# Designing a helical minibinder against an actinomycete anti-sigma factor antagonist

The site on this anti-sigma factor antagonist from Actinomycetes poses a problem of mixed chemistry. Leucines, a phenylalanine and a glycine lie among arginines and small hydroxyl-bearing side chains on a largely helical surface. A binder must therefore cover nonpolar patches while leaving polar groups access to a partner or to water. All structures and outcomes described here are computed, not measured.

Target sequence: MSFDATLDMAGRTATIRLAGSLDTATAPMFREVIEQASTGPLELLVLNMENLSYMSSAGLRCLLFARQKMGEDTRVMVLGANPEVSRTIRLTGFDQSITMSRHVAD

Starting design, 76 residues: MDKKIEEIFELINYLLRLIRLAKKRGYKYNEEDAKYIMELYKDIIKDYFRDNGFPKKDIPEFLKWFEKEFKKIFKQ

Structure prediction before any mutation:
């Protein structure tokens, strides 16, 4: 099983690039990166999911953790989620708490 | 621990609130989608119990409570 979560901080923006499968086994790694991103003042958290092939309920739990951890003053954005991951986020109504985009903007 | 039990209740109630808001704003859930969401939340509950060392025997009662609350959303 292959999973990666890489944090890049630029000013008051944090970008977490996810790759592979986000499931029960890999969720703790993603949670740790979320905590790292939350240690400084943050206006925007970008979750880049372009290379994320799969997300289970454990991954959804991590997204909820991120929303709660960052607080309402920080914008949370999901970029490039595949159709299955996007469907899960929309069906649970979580897209009302974050911003979803189909394309990564530089 | 009381904090851990409060956390899972808060998480589940937050998730239920999101669905209620989506319905209030016009989103329509068919039966397949509702079942899919219910199973996702049940998995979250099971994972939370396992992660926090709660006895497996306690899971069924919490799941029954959750299913009852979830189904209320679609009867309203």
């Amino acid at each position: 099983m292959s999973f990666d979560a890489t944090l890049d901080m630029a000013g008051r923006t944090a970008t977490i690039r996810l790759a592979g499968s986000l499931d029960t086994a890999t969720a703790p790694m993603f949670r740790e990166v979320i905590e790292q991103a939350s240690t400084g003042p943050l206006e925007l958290l970008v979750l880049n999911m372009e290379n994320l092939s799969y997300m289970s309920s454990a991954g959804l739990r991590c997204l909820l953790f991120a929303r709660q951890k960052m607080g309402e003053d920080t914008r949370v954005m999901v970029l490039g989620a595949n159709p299955e991951v996007s469907r899960t986020i929309r069906l649970t109504g979580f897209d009302q708490s974050i911003t979803m985009s189909r394309h990564v903007a530089d | 621990m009381d904090k851990k039990i409060e956390e899972i209740f808060e998480l589940i109630n937050y998730l239920l609130r999101l669905i209620r808001l989506a319905k209030k704003r016009g989103y329509k859930y068919n039966e397949e989608d509702a079942k899919y969401i219910m199973e996702l939340y049940k998995d979250i509950i099971k994972d939370y119990f396992r992660d926090n060392g709660f006895p497996k025997k306690d899971i069924p009662e919490f799941l029954k409570w959750f299913e009852k609350e979830f189904k209320k959303i679609f009867k309203q």

Each trial applies its changes to the template, the best design so far, and is compared with it. Changes always belong to the binder. Residues named from position 55 upward are the target's, and lower ones are the binder's unless stated otherwise.

## Trial 1

L18S/Y36N/I44L is expected to be a much weaker binder. In the template, Leu18 of helix 1 covers the target's Gly93 and Phe94. On helix 2, Tyr36 hydrogen-bonds to Thr88, and Ile44 spans Ser57, Leu60 and Arg61. The variant cannot be placed reliably, perhaps because serine and asparagine offer too little nonpolar surface.

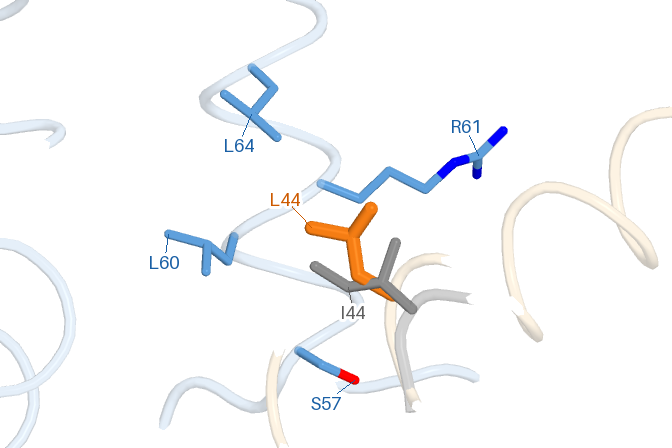
I44L near the target's Ser57, Leu60, Arg61 and Leu64, with the old side chain gray, the new one orange and target residues blue. Each close-up shows one of several predicted models, with close polar atoms joined by dashes; only those that persist from model to model count as bonds in the text.

## Trial 2

With L18M/D33E/L40K, the expectation is a weaker binder. The changes affect the leucine over Phe94, the aspartate paired with Arg87 and the leucine against Ser57. The new pose is uncertain, though Lys40 may be unwelcome because it brings positive charge toward an arginine-rich site.

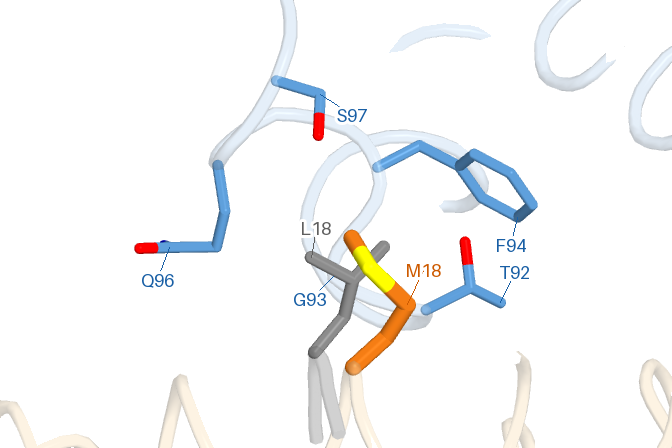
L18M beside the target's Gly93, Phe94 and Gln96.

## Trial 3

L18F/Y36L is expected to bind more weakly. Leucine cannot reproduce the hydrogen bond from Tyr36 to Thr88, and phenylalanine needs more room than Leu18 over Gly93. Without a dependable model of the complex, either could be responsible.

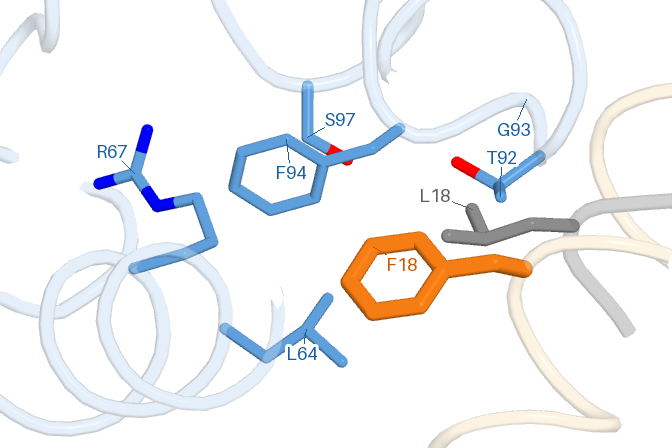
L18F among the target's Leu64, Gly93 and Phe94.

## Trial 4

A22D/D47N/D51Q should make a much weaker binder, and its placement is unresolved. Ala22 only grazes Gln96, while Asp47 lies near Arg61 and Asp51 forms a salt bridge with it. Neutralizing both aspartates plausibly lessens the attraction to that arginine, although the new charge at position 22 could also contribute.

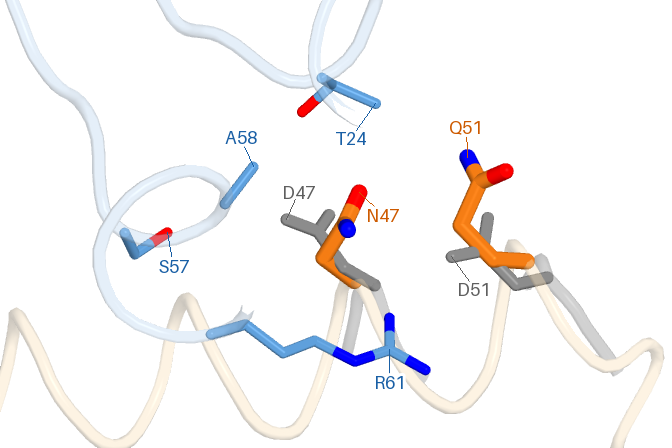
D47N and D51Q near the target's Thr24, Ser57 and Arg61, with the variant laid onto the template's pose.

## Trial 5

A much weaker binder is expected from L18I/L40Y/R50P. The model gives no trustworthy arrangement. Isoleucine reshapes the contact with Phe94, and tyrosine adds bulk against Ser57. Arg50 hardly reaches the target's Thr24, but a proline there could disrupt helix 2 itself.

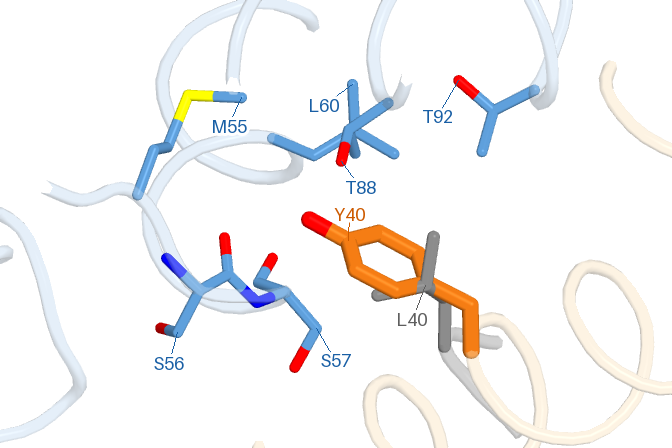
L40Y among the target's Ser57, Leu60, Thr88 and Thr92.

## Trial 6

I44Y/D47Y/D51E is expected to be a weaker binder. All three positions face Arg61. Glu51 keeps its charge, but two large rings replace a compact isoleucine and an aspartate. Crowding is a reasonable inference, which the uncertain pose cannot confirm.

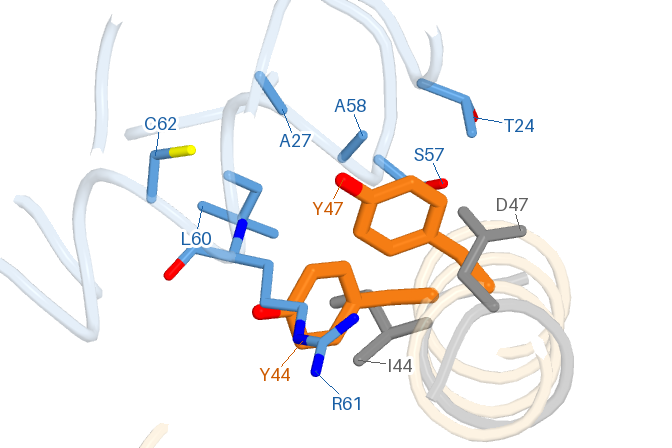
I44Y and D47Y near the target's Ser57, Leu60 and Arg61, with the variant superposed on the template's pose.

## Trial 7

For A22Y/D43L/I44L, the prediction is a much weaker binder with no settled position. Ala22 and Asp43 are marginal neighbors of Gln96 and Ser57, whereas Ile44 contacts three target residues. I44L also appears in trial 1, suggesting that branching matters here, but neither trial isolates it.

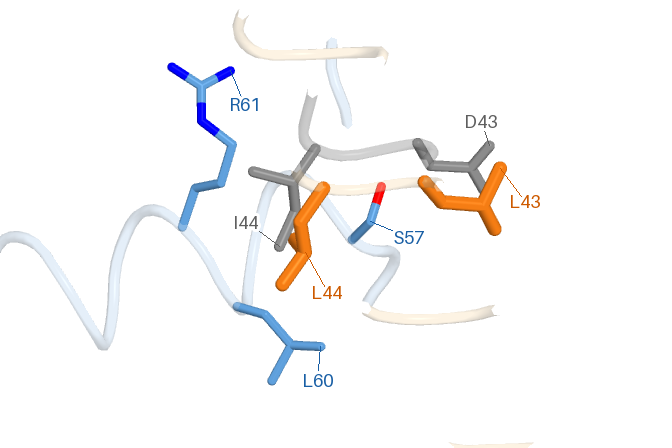
I44L and D43L beside the target's Ser57, Leu60 and Arg61.

## Trial 8

I37V/Y41F is expected to be a much stronger binder and becomes the template. Both positions lie on helix 2. Ile37 contacts Leu91, whereas the smaller Val37 meets both Leu91 and Thr92. Phe41 stays against Thr92 without the tyrosine's hydroxyl, and Asp47 gains a backbone hydrogen bond with Arg61. Trimming the pair may let the helix settle more closely, though their separate contributions are unknown.

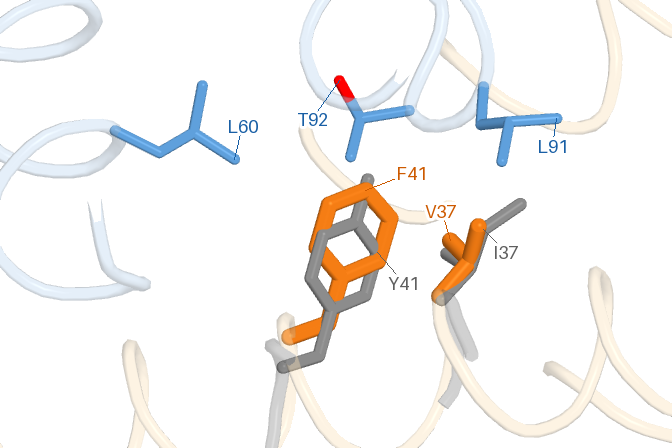
I37V and Y41F against the target's Leu60, Leu91 and Thr92.

## Trial 9

Y29S/V37T/L40F is expected to bind much more weakly, and no reliable pose emerges. The loop residue Tyr29 covers Leu91 and hydrogen-bonds to its backbone, a reach that serine probably lacks. Thr37 adds a hydroxyl to the same nonpolar patch, while Phe40 may crowd Ser57.

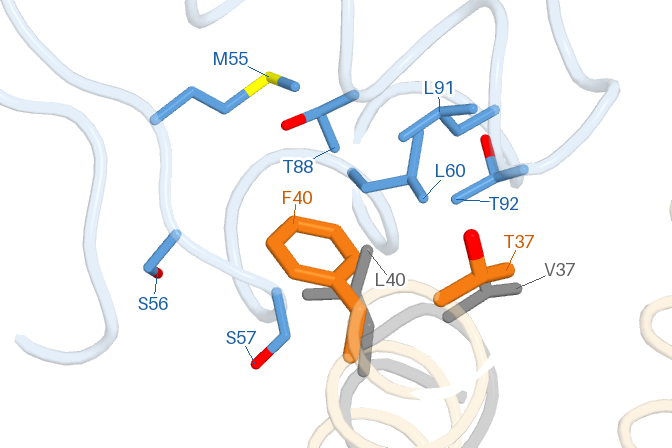
L40F and V37T near the target's Ser57, Thr88, Leu91 and Thr92.

## Trial 10

L15M/L21K/L40I should be a stronger binder, and all three changes are carried forward. Met15 rests against Leu64, which Leu15 only brushes in the template. Ile40 keeps the Ser57 contact and adds Thr92, while position 21 remains peripheral to Gln96. Improved nonpolar fit may outweigh the loss of two contacts with Arg61, those of the Asp47 hydrogen bond and the Tyr48 ring.

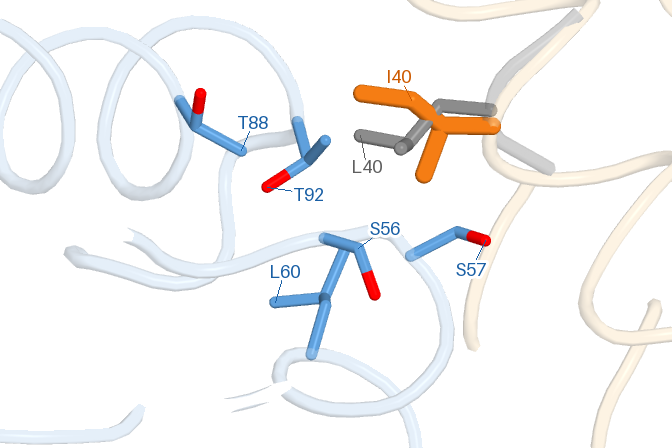
L40I among the target's Ser57, Leu60, Thr88 and Thr92.

## Trial 11

Y27T/D51L is expected to bind about as well as the template, which is retained. The loop residue Tyr27 lies against Arg90 and hydrogen-bonds to Asp95, but threonine makes no lasting contact. Leu51 gives up the salt bridge to Arg61. These outlying interactions therefore seem dispensable in this background.

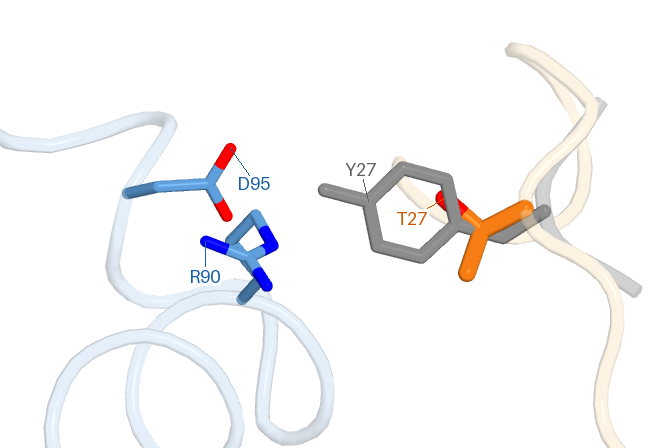
Y27T near the target's Arg90 and Asp95.

## Trial 12

Y14K/L18F is predicted to be a much weaker binder. Tyr14 covers Leu64 and hydrogen-bonds to Ser97, whereas lysine merely skims Gln68. Phe18 reaches Leu64 but loses the backbone hydrogen bond to Gln96. Met15 and Arg25 also lose their holds on Leu64 and Gln96. Helix 1 appears less well seated, despite new contacts from Tyr27, Tyr36 and Tyr48.

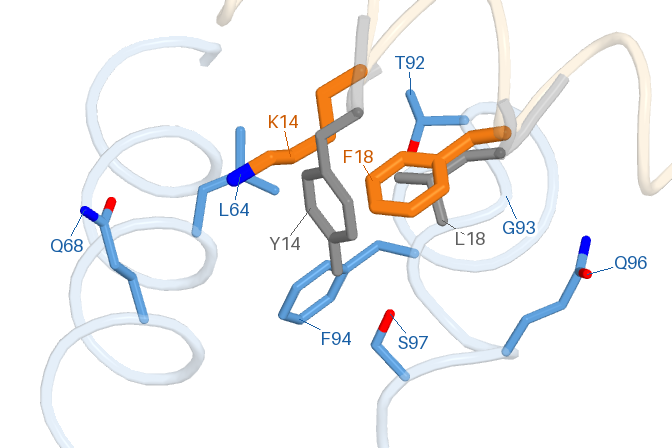
L18F and Y14K near the target's Leu64, Gln68, Phe94 and Ser97.

## Trial 13

D33E/N52E is expected to be a stronger binder and replaces the template. Glu33 stays against Leu91 but lacks the aspartate's salt bridge to Arg87, and position 52 has no persistent contact before or after. Tyr27 trades its Asp95 hydrogen bond for contact with Leu91, and Tyr48 replaces Asp47 against Arg61. These exchanges do not clearly explain the gain, although extra negative charge may suit the nearby arginines.

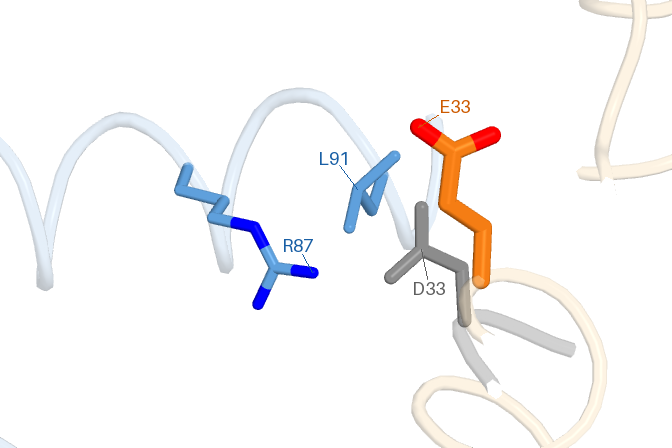
D33E beside the target's Arg87 and Leu91.

## Trial 14

From L18F/Y29R, a much weaker binder is expected. Arg29 preserves both of the tyrosine's interactions with Leu91. Phe18 again reaches Leu64 and loses the Gln96 hydrogen bond, while Tyr14 leaves Ser97 and meets Gln68. The recurrence suggests that the larger ring displaces helix 1, though the charge on Arg29 may also carry a cost.

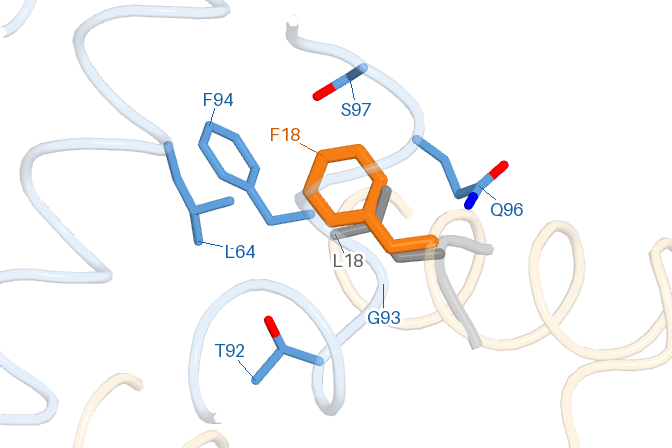
L18F among the target's Leu64, Gly93, Phe94 and Gln96.

## Trial 15

E32D/I44F is expected to be a much weaker binder. In the template, Glu32 on helix 2 forms a salt bridge with Arg87, which the shorter aspartate fails to keep. Phe44 retains Arg61 but exchanges Ser57 and Leu60 for Leu64, from which Met15 disengages. The ring seems a poor fit for the space that isoleucine fills.

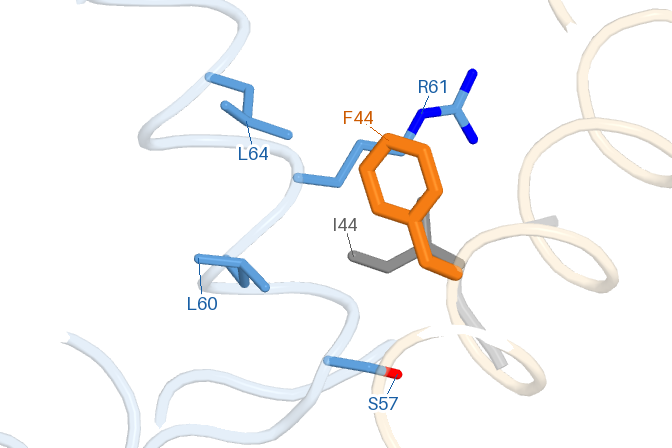
I44F near the target's Ser57, Leu60, Arg61 and Leu64.

## Trial 16

E32K/D43P should bind more weakly. Reversing the charge at position 32 removes the salt bridge to Arg87. Pro43 meets Ser57 more fully than the aspartate does, but proline lacks the amide hydrogen that a helix normally uses. Either the lost pairing or helical strain could account for the decline.

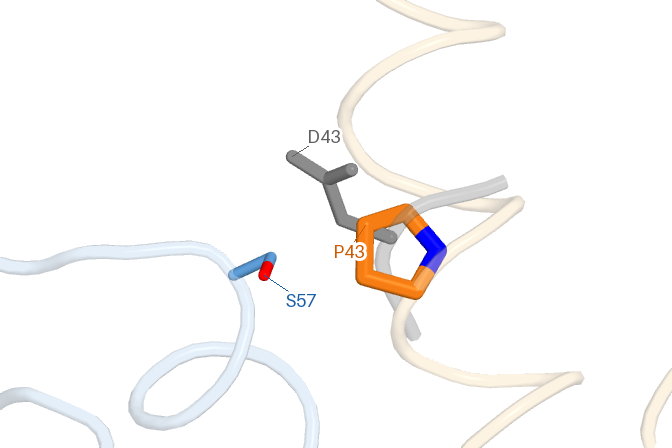
D43P beside the target's Ser57.

## Trial 17

L11N/D51W is expected to bind much more weakly. Asn11 contacts Leu64 and hydrogen-bonds to Gln68, where Leu11 only grazes Leu64. However, Met15 loses Leu64, Ile44 loses Leu60 and Trp51 cannot form the Arg61 salt bridge. Since trial 11 tolerates losing that bridge, the disturbed nonpolar contacts are the likelier explanation.

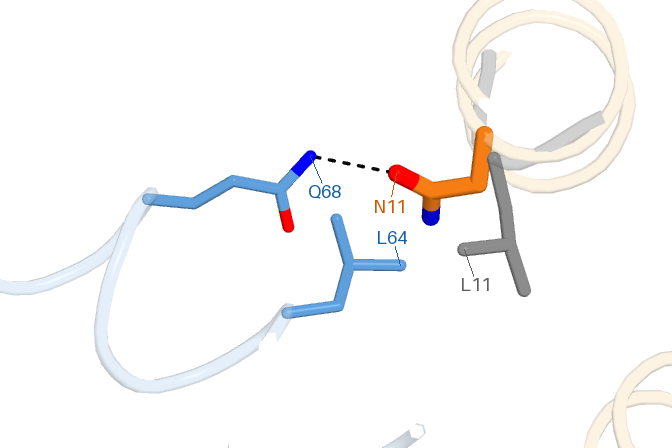
L11N near the target's Leu64 and Gln68.

## Trial 18

The prediction for R25Y/F41Y is a much weaker binder. Tyr25, on helix 1, loses the arginine's hydrogen bond to Gln96. Tyr41 remains against Thr92 and adds a hydrogen bond to its backbone, which may not repay the cost of removing a hydroxyl from water. This agrees with trial 8, although position 41 never changes alone.

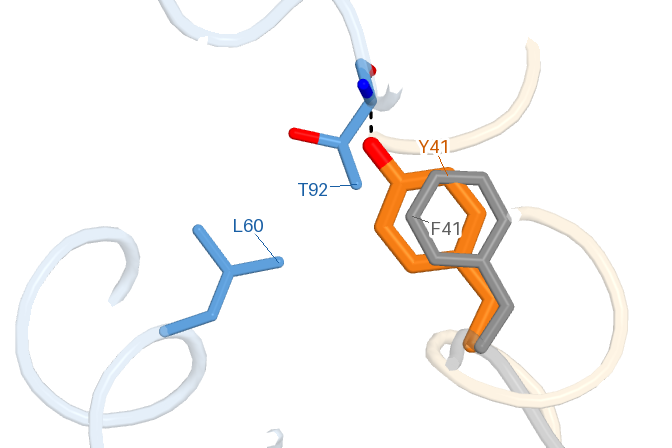
F41Y beside the target's Leu60 and Thr92.

## The resulting design

The best design is the template from trial 13, carrying L15M/L21K/D33E/I37V/L40I/Y41F/N52E. It is expected to be a much stronger binder than the starting design, and its interface is modelled with confidence.

Final sequence: MDKKIEEIFELINYMLRLIRKAKKRGYKYNEEEAKYVMEIFKDIIKDYFRDEGFPKKDIPEFLKWFEKEFKKIFKQ

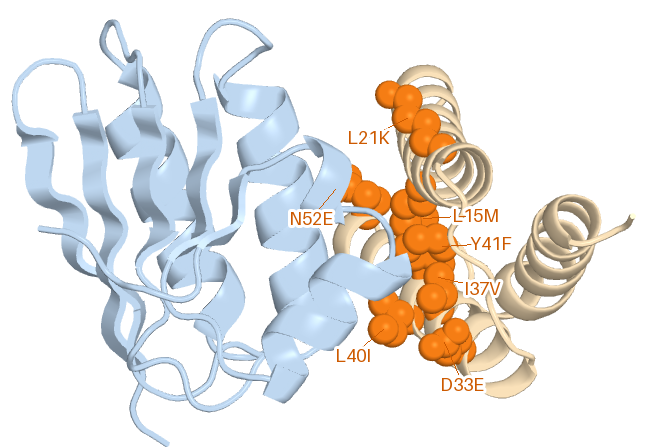
The final complex, with the target pale blue, the binder pale orange and side chains that differ from the start shown as orange spheres.

## What the target wants from a binder

The predictions favor closely fitting nonpolar side chains at the center of the site, though every preference is inferred from grouped changes. On helix 2, Val37, Ile40 and Phe41 gather around the target's Thr92, and Ile44 spans Ser57, Leu60 and Arg61. The target's Leu91 is covered by Tyr27, Tyr29, Glu33, Tyr36 and Val37. On helix 1, Tyr14 and Met15 cover Leu64, Leu18 lies over Gly93 and Phe94, and Ile19 meets Thr92. Every variant that replaces Leu18 or Ile44 is predicted to bind more weakly.

Around this core, the models favor polar groups with enough reach: Glu32 for Arg87, Arg25 for Gln96, and the hydroxyls of Tyr14 and Tyr36 for Ser97 and Thr88. Tyr27 and Asp51 appear more negotiable. The predictions argue against aromatic rings at positions 18, 40 and 44, prolines in helix 2, and lysine at position 32 or 40. They also disfavor gaining a hydrogen bond at the expense of nonpolar fit.